# Side-chain preferences of a minibinder against a Gfo/Idh/MocA-like oxidoreductase

A protein surface rich in arginine and lysine poses an awkward chemical problem. Its side chains are flexible and well hydrated, so a binder must repay the cost of ordering them and displacing their water. The site considered here, on a Gfo/Idh/MocA-like oxidoreductase N-terminal domain-containing protein from Mycobacteriales, mixes such residues with leucines and a stretch of accessible loop backbone.

Target sequence: MTARRRPRAIVVGATFGAIYAEALAAPNSPVELVGLVSTGSAASAELADRLGVPLHTRLDSLPSTDIAFVVVRSGVVGGEGVQISEQLLARGIHVMQEQPVHADEILSLLRVAKKNAVLYGVNDFYSRVAPVRQFIRAAKTLDKQSPIRYVHGRSAIHVAYPLFIILSKVVGPLTPARITVPHPTDSGPFVAGRLVLGDVTVDLLIQNELCASDPDSQLRLLHAITVGSDAGELVLAHTHGSTRWHRRPRAEAAVPVDSAAPIAELVGTAFEPTAAEVRNKLWPEAIRCAAKDFVESIDRSRSPMSQRFVRAARLWSDFTSALGPAQPIERETPILLSAADLTNDTDSQGTFSDNSGQIEAVNSSHNG

Starting minibinder, 72 residues: MSETLRRLIENFEKGGPAFVLFKEARRRYGDDLDKAAEYVLLQWPLFEPVDEKEMLRIIKKILKENKDKLLS

Backbone model:
Amino acid sequence: MTARRRPRAIVVGATFGAIYAEALAAPNSPVELVGLVSTGSAASAELADRLGVPLHTRLDSLPSTDIAFVVVRSGVVGGEGVQISEQLLARGIHVMQEQPVHADEILSLLRVAKKNAVLYGVNDFYSRVAPVRQFIRAAKTLDKQSPIRYVHGRSAIHVAYPLFIILSKVVGPLTPARITVPHPTDSGPFVAGRLVLGDVTVDLLIQNELCASDPDSQLRLLHAITVGSDAGELVLAHTHGSTRWHRRPRAEAAVPVDSAAPIAELVGTAFEPTAAEVRNKLWPEAIRCAAKDFVESIDRSRSPMSQRFVRAARLWSDFTSALGPAQPIERETPILLSAADLTNDTDSQGTFSDNSGQIEAVNSSHNG
Amino acid sequence: MSETLRRLIENFEKGGPAFVLFKEARRRYGDDLDKAAEYVLLQWPLFEPVDEKEMLRIIKKILKENKDKLLS
């Protein structure tokens, strides 16, 4: 877009879509936000007013639109997001759909996009947050110098789709694929599973639990990922956290590394964001990054989708099918602890800190 | 022929991003044309569903026939 005119964009969905709308309405947005589409709740109307854009409750009265971001709640299986995306593509609108989208749905929507001379893409969201982008770049650099041989991963089931997209970006082979899920323990919150992808072993611990009354609650984590090679391990302990390089421990027969070198080093920029910084800075920046990439794809007539992405989506559905249904759990209020509480003198009688009530709804799944 | 494959061939012939992708595949995998072709297939933009077997066959043919250009 050398002419400086930003593509005109709408956001469909007002729950997680509110974060998209706020991100895309910002002055540094690669698109001009021209409308919201939702069911018309008071919250949606307040958001539209605050952002200075129309609220629509139907697709048939939209403004002139180049791009639609389809952000429908997760949990609508086979649901409205795919149907809405199809309708918008058929009207000659480029579509980026928020994850998860099944592999067969991606392929179907690519056919519709091609027929209508537009592009279709999926935003997996978490692979574009700055800490994860840093981890992926470091992992790719490592793999070029010392091939990654194994991966250890942990995720809540709600955000397992992005885990598989991240894996596809750091692991060379995706085929042949073998999936093994031994019996889950009766009482553990995590289910162990293994993928063997070519000659790379991927061991996963997935929190396969669901609170039906509040599906975004009770998550124990988002993502934790370690990739290992003969040279050492690259560790992302939290989705929004720092990346660390862990050198191999000293070998008695050989000491190939400088004895003054750190055992575990920070790679790149340190990340210790607050929940507010995640919600108000990291997530909006990730959305704008995805939007910028999509605008560039449109400008170059280059599909944002790849066979690697489709295979990752299929591995996700195959693996989650092997896990079986999520264990139903009840809503519970956890004891709230800070890092400072973990250094407290035990003689303070084990009383836990005052209940601040700062439980973050935003750190839950953004599937839809 | 699919649009995905057509664009790959045209872009390769014009010396565009596909040509760079083929060079990278050769750099990574040398004469292991099965792995090199899989690399190209996985990385190239997907505009519509493709017949992977046919696409891999054509990619391997391009890798083989253009070895000298790709090793420069």
């Amino acid at each position: 877009m050398t002419a400086r005119r930003r593509p005109r964009a709408i956001v469909v969905g007002a729950t997680f879509g509110a974060i998209y709308a706020e991100a895309l309405a910002a002055p540094n947005s690669p698109v001009e936000l021209v409308g919201l589409v939702s069911t018309g709740s008071a919250a949606s109307a307040e958001l539209a007013d605050r952002l200075g854009v129309p609220l629509h409750t139907r697709l048939d009265s939209l403004p002139s639109t180049d791009i639609a971001f389809v952000v429908v709640r997760s949990g609508v299986v086979g649901g409205e997001g795919v149907q809405i995306s199809e309708q918008l593509l058929a009207r000659g609108i480029h579509v980026m759909q928020e994850q998860p989208v099944h592999a067969d749905e991606i392929l179907s929507l690519l056919r519709v996009a091609k027929k209508n001379a537009v592009l279709y893409g999926v935003n997996d969201f978490y692979s574009r947050v700055a800490p994860v982008r840093q981890f992926i770049r470091a992992a790719k650099t490592l793999d070029k110098q010392s091939p990654i041989r194994y991966v250890h991963g942990r995720s809540a089931i709600h955000v397992a789709y992005p885990l598989f997209i991240i894996l596809s970006k750091v692991v060379g082979p995706l085929t042949p694929a073998r999936i093994t899920v031994p019996h889950p323990t009766d009482s553990g919150p995590f289910v162990a599973g293994r993928l063997v992808l070519g000659d790379v072993t991927v061991d996963l611990l997935i929190q396969n639990e669901l609170c039906a009354s509040d599906p975004d609650s009770q998550l124990r984590l988002l993502h934790a990922i370690t990739v290992g090679s003969d040279a050492g391990e690259l560790v992302l302990a939290h989705t929004h956290g720092s990346t660390r390089w862990h050198r191999r421990p000293r070998a008695e027969a050989a000491v190939p590394v400088d004895s003054a070198a750190p055992i575990a080093e920070l790679v790149g920029t340190a990340f210790e964001p607050t929940a507010a910084e995640v919600r108000n800075k990291l997530w909006p920046e990730a959305i704008r990054c995805a939007a910028k990439d999509f605008v560039e794809s449109i400008d170059r007539s280059r599909s944002p989708m790849s066979q690697r992405f489709v295979r990752a989506a299929r591995l996700w559905s195959d693996f989650t099918s092997a896990l079986g249904p999520a264990q139903p759990i009840e809503r519970e209020t956890p004891i709230l602890l800070s890092a400072a509480d973990l250094t407290n003198d035990t003689d303070s009688q084990g009383t836990f800190s005052d209940n601040s009530g700062q439980i973050e709804a935003v750190n839950s799944s953004h599937n839809g | 022929m699919s649009e995905t494959l057509r664009r790959l061939i045209e872009n390769f012939e014009k010396g565009g991003p596909a040509f760079v992708l083929f060079k990278e595949a050769r750099r990574r995998y040398g004469d292991d044309l099965d792995k090199a072709a899989e690399y190209v297939l996985l990385q190239w933009p997907l505009f519509e569903p493709v017949d992977e077997k046919e696409m891999l066959r054509i990619i391997k043919k391009i890798l083989k026939e253009n070895k000298d250009k790709l090793l420069s």

Every structure and effect described here is computed, and none comes from measurement. Each mutant is built on the running best, initially the starting design, and compared with it.

## 1. E to G at position 52

This mutation in binder helix 4 is predicted to destabilize the complex and is not kept. E52 lies against target Q307, hydrogen bonds to it and forms a salt bridge with target R311. The mutant cannot be placed reliably on the target. Glycine removes the side chain and also favors helices poorly, and either change could contribute.

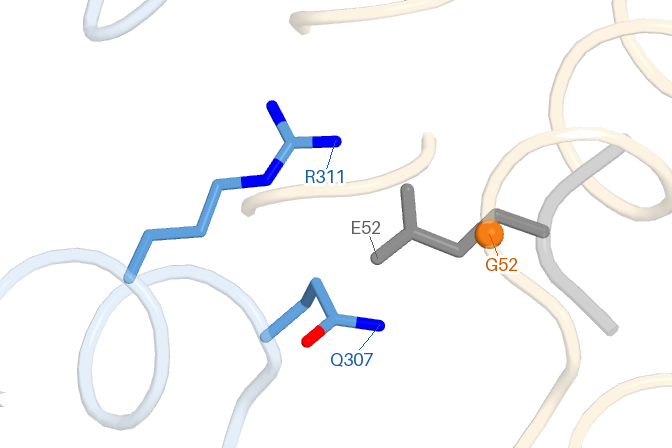
E to G at binder position 52, with the old side chain in gray, the new residue in orange and target Q307 and R311 in blue. Dashes in these pictures mark polar contacts in a single prediction; the text counts only contacts that most of the models share.

## 2. F to Y at position 47

Predicted binding is much stronger with tyrosine at this position in the loop between binder helices 3 and 4. Both rings rest against target R302 and S303, but tyrosine adds a hydrogen bond to the S303 backbone. Its hydroxyl plausibly supplies a polar anchor while the ring preserves the packing. The mutant becomes the running best.

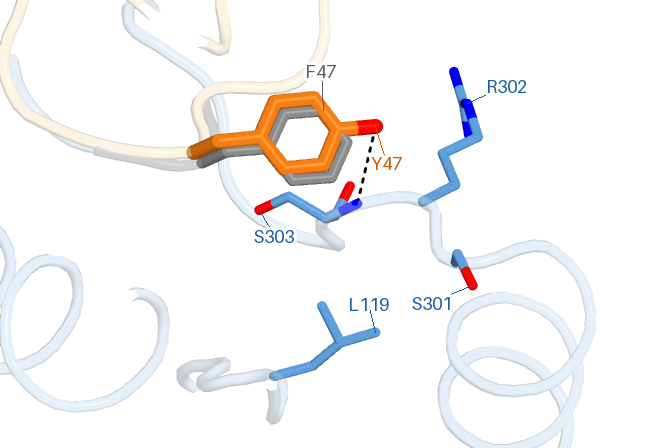
F to Y at binder position 47, with target L119, S301, R302 and S303.

## 3. L to F at position 46

Phenylalanine at the neighboring loop position is predicted to be highly damaging, so leucine stays. Binder L46 fits against target L110 and S306, while its backbone hydrogen bonds to target S303 and M305. No dependable binding geometry emerges for the mutant. The larger, rigid ring may fit poorly and push that backbone out of register.

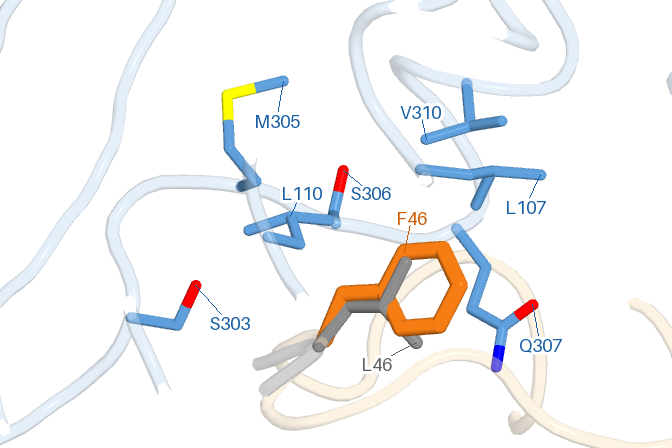
L to F at binder position 46, among target L107, L110, S303, M305, S306, Q307 and V310.

## 4. K to E at position 35

The predicted effect of this charge reversal in binder helix 3 is strongly negative, and K35 is retained. The lysine only grazes target D199, and the mutant's placement is uncertain. Repulsion between glutamate and D199 is possible, but so slight a contact does not explain the size of the effect.

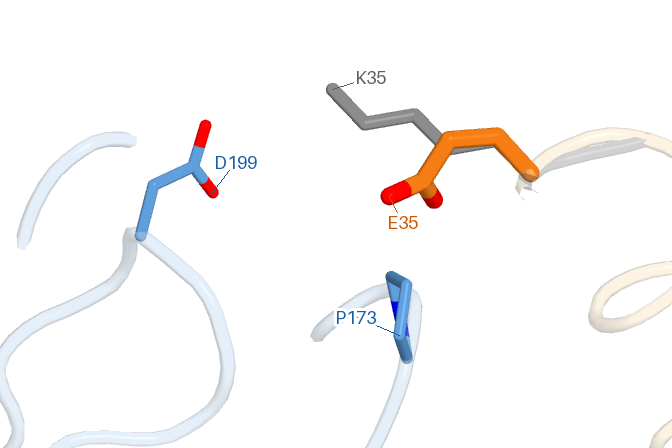
K to E at binder position 35, with the mutant laid onto the earlier design's pose near target P173 and D199.

## 5. Y to Q at position 47

Glutamine in the binder loop is expected to hurt considerably and is set aside. It still touches target S303 but loses tyrosine's contact with target R302 and its bond to the S303 backbone. Elsewhere, binder Q43 loses its hydrogen bond to target R308, and binder P45 no longer meets S303. The ring may therefore help position its neighbors.

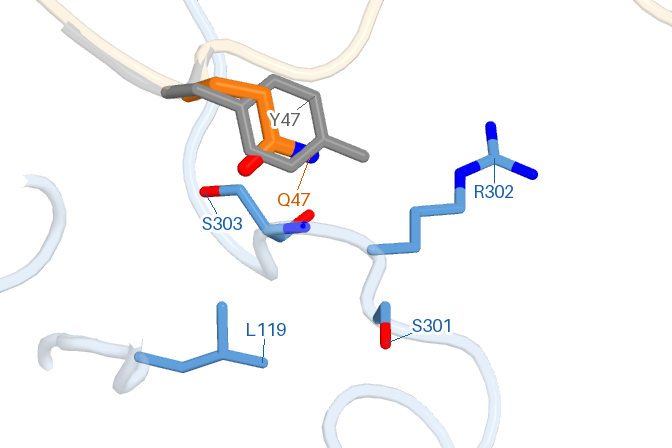
Y to Q at binder position 47, beside target L119, S301, R302 and S303.

## 6. Y to L at position 47

With leucine here, predicted binding is much weaker, and the running best is unchanged. The model finds no trustworthy arrangement to replace the one in which Y47 meets target R302 and S303. Hydrophobicity alone seems insufficient, perhaps because a branched side chain lacks the reach and flat face of a ring.

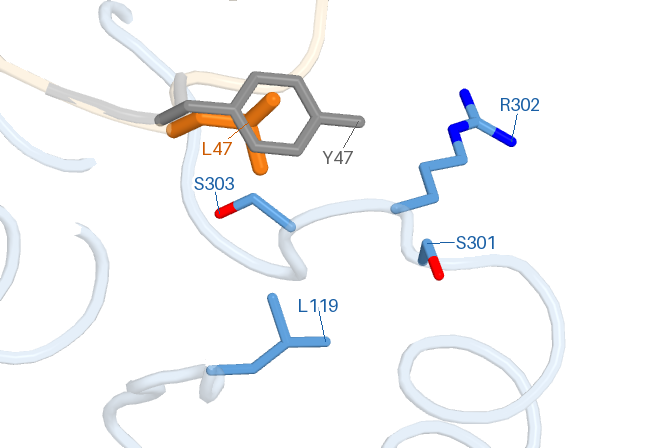
Y to L at binder position 47, beside target L119, S301, R302 and S303.

## 7. E to T at position 52

Threonine in binder helix 4 is predicted to be tolerated, with essentially no change, so the running best keeps E52. T52 merely brushes target Q307, giving up the hydrogen bond there and the salt bridge to target R311. The bond from binder Y47 to target S303 also disappears. These interactions appear dispensable here, which suggests that glycine's penalty involves flexibility or the complete absence of a side chain.

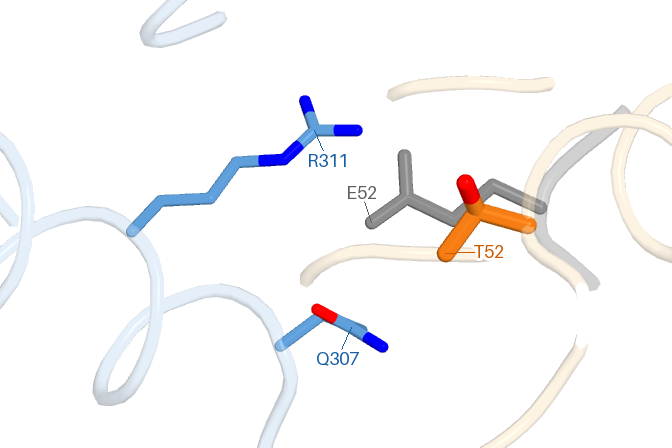
E to T at binder position 52, with target Q307 and R311.

## 8. Y to K at position 47

Lysine at this loop position is predicted to destabilize the complex severely, and tyrosine remains. The mutant has no well-defined bound position. It removes the ring that lies against target R302 and S303 and may bring a positive charge near the arginine. Since uncharged glutamine and leucine also fare poorly, loss of the ring is the simplest shared explanation.

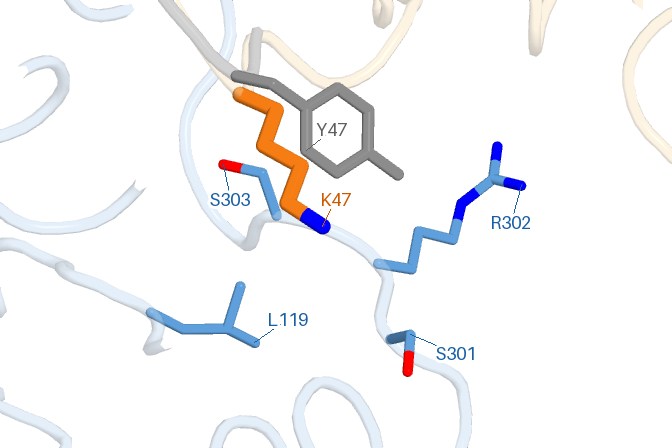
Y to K at binder position 47, beside target L119, S301, R302 and S303.

## 9. E to M at position 38

Methionine in binder helix 3 is predicted to be advantageous. In the running best, E38 hydrogen bonds to target T175 and pairs with target R311. M38 trades both interactions for packing against T175, possibly sparing the cost of dehydrating a carboxylate. Binder Y47 also loses its hydrogen bond to target S303, so that bond may not be the whole reason for tyrosine's advantage. M38 is carried forward alongside Y47.

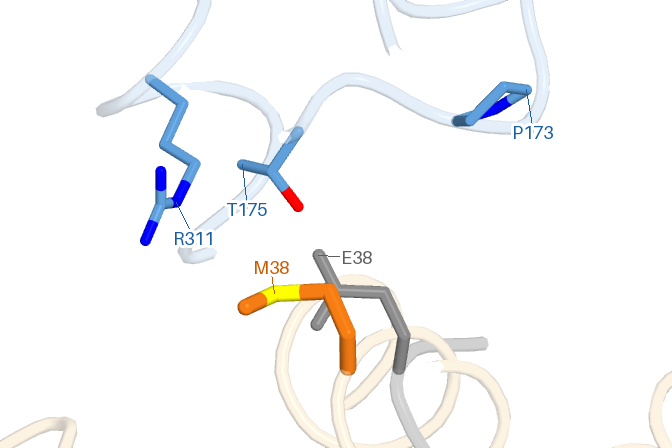
E to M at binder position 38, with target P173, T175 and R311.

## 10. L to K at position 42

Placing lysine one turn further along helix 3 has a strongly negative predicted effect, and the mutation is dropped. Binder L42 nestles among target L174, Q307, R308 and R311 and shares a backbone hydrogen bond with R308. The mutant yields no reliable complex. Leucine probably suits the nonpolar stems of the arginines, whereas lysine would introduce a like charge between them.

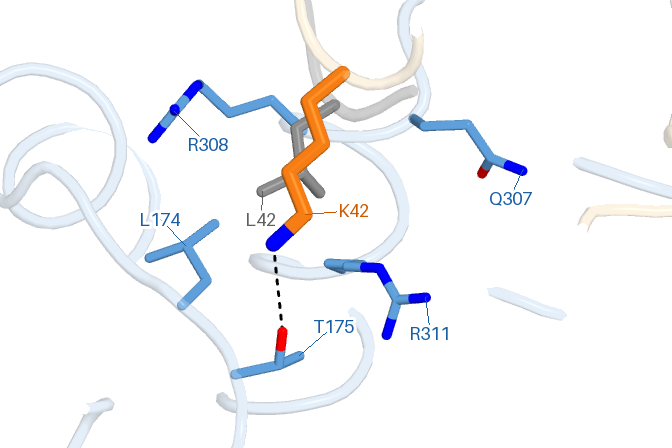
L to K at binder position 42, among target L174, T175, Q307, R308 and R311.

## 11. E to W at position 52

Predicted binding is far weaker with tryptophan in helix 4, so E52 stays. W52 preserves the packing and hydrogen bonding with target Q307, but the salt bridge to target R311 is gone, as is the contact between binder L42 and R311. Because threonine is tolerated without that bridge, the bulk of the indole is a likelier cause, although the contacts do not establish this.

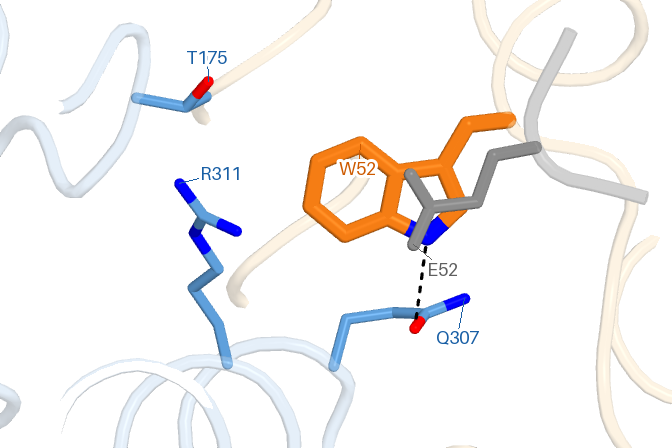
E to W at binder position 52, with target T175, Q307 and R311.

## 12. Q to D at position 43

Aspartate near the end of binder helix 3 is predicted to stabilize the complex. The hydrogen bond from Q43 to target R308 becomes a salt bridge, while binder L42 loses contact with target R311. Pairing a carboxylate with the arginine plausibly outweighs the lost packing. D43 joins M38 and Y47 in the running best.

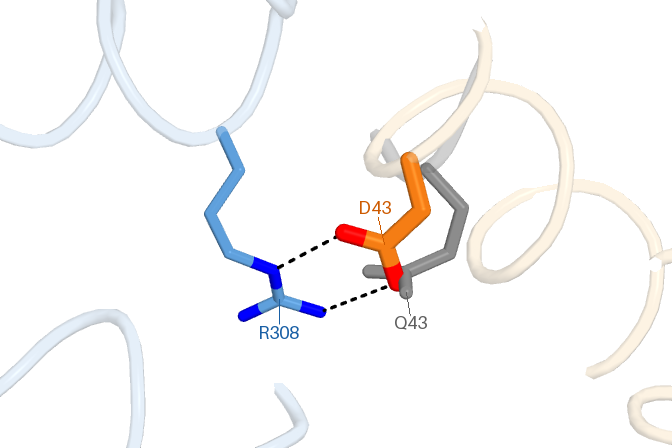
Q to D at binder position 43, with target R308.

## 13. P to A at position 49

The predicted effect of alanine at this loop position is about neutral, and proline is kept. Binder P49 lies against target L107 and R111, whereas A49 scarcely reaches L107. Binder L46 loses contact with target Q307, while binder Y47 regains its bond to the backbone of target S303. These changes may offset each other, or the proline's packing may contribute little.

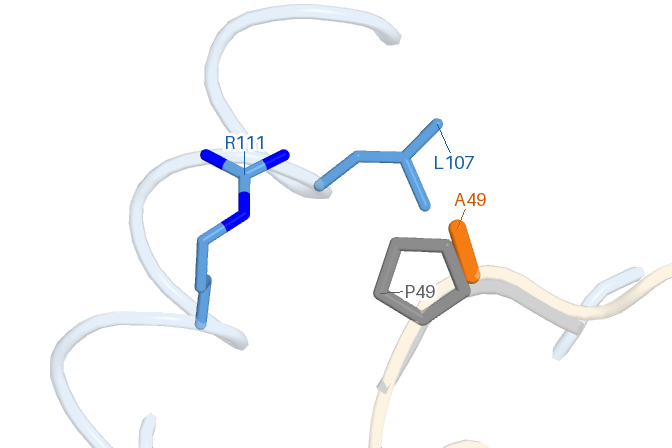
P to A at binder position 49, with target L107 and R111.

## 14. L to P at position 42

Proline in helix 3 is expected to hurt and is not adopted. P42 retains the packing and backbone hydrogen bond with target R308 but loses leucine's contact with target Q307. Binder E52 gains packing against Q307, and binder Y47 recovers its bond to target S303. Those gains apparently fail to cover the smaller side chain or the strain that proline can impose on a helix.

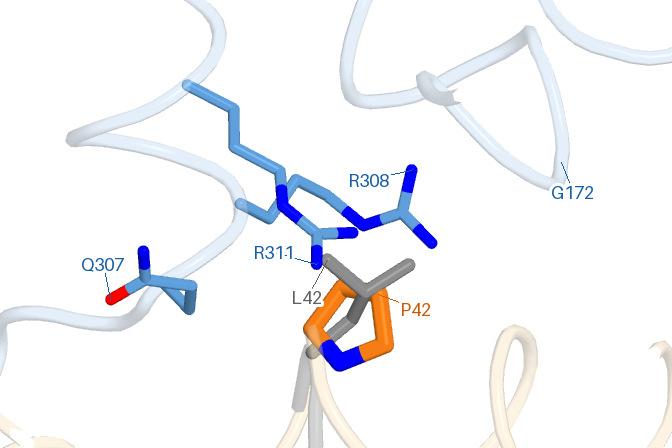
L to P at binder position 42, with target G172, Q307, R308 and R311.

## The best design and what the predictions favor

The best design overall combines E to M at position 38, Q to D at position 43 and F to Y at position 47. Its predicted binding is much stronger than that of the starting design, and its interface is modelled with confidence.

Final sequence: MSETLRRLIENFEKGGPAFVLFKEARRRYGDDLDKAAMYVLLDWPLYEPVDEKEMLRIIKKILKENKDKLLS

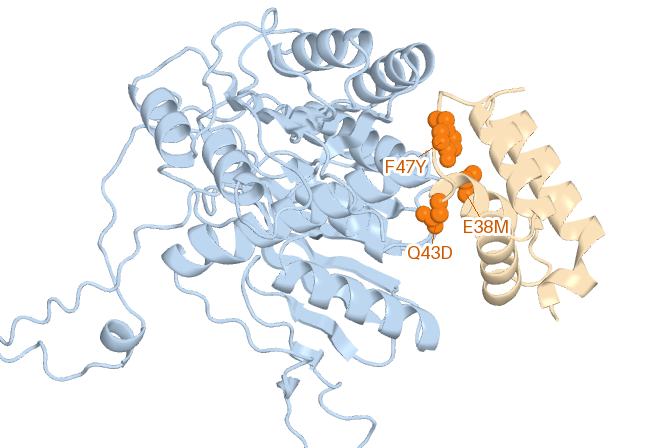
The whole final complex, with the target in pale blue, the binder in pale orange and the side chains that differ from the start as orange spheres.

The end of binder helix 3 and the following loop carry the modelled interface, meeting the target between R302 and R308 and along the helix from L107 to K114. Around this core, binder E3 and E48 touch target K114, binder R7 bonds to the backbone of target S301, and binder R28 pairs with target D143. Binder R27 sits near the like charge of target K144. No mutant tests these outer positions.

Within the binder's core, the predictions favor leucine at 42 and 46, aspartate at 43 to pair with target R308, and an aromatic ring at 47, preferably tyrosine. They also prefer methionine to glutamate at 38 and lysine to glutamate at 35, so acidic residues do not suit every part of this basic site. Position 49 accepts proline or alanine, and 52 accepts the moderately sized glutamate or threonine. The predictions argue against lysine or proline at 42, phenylalanine at 46, loss of the ring at 47, and glycine or tryptophan at 52.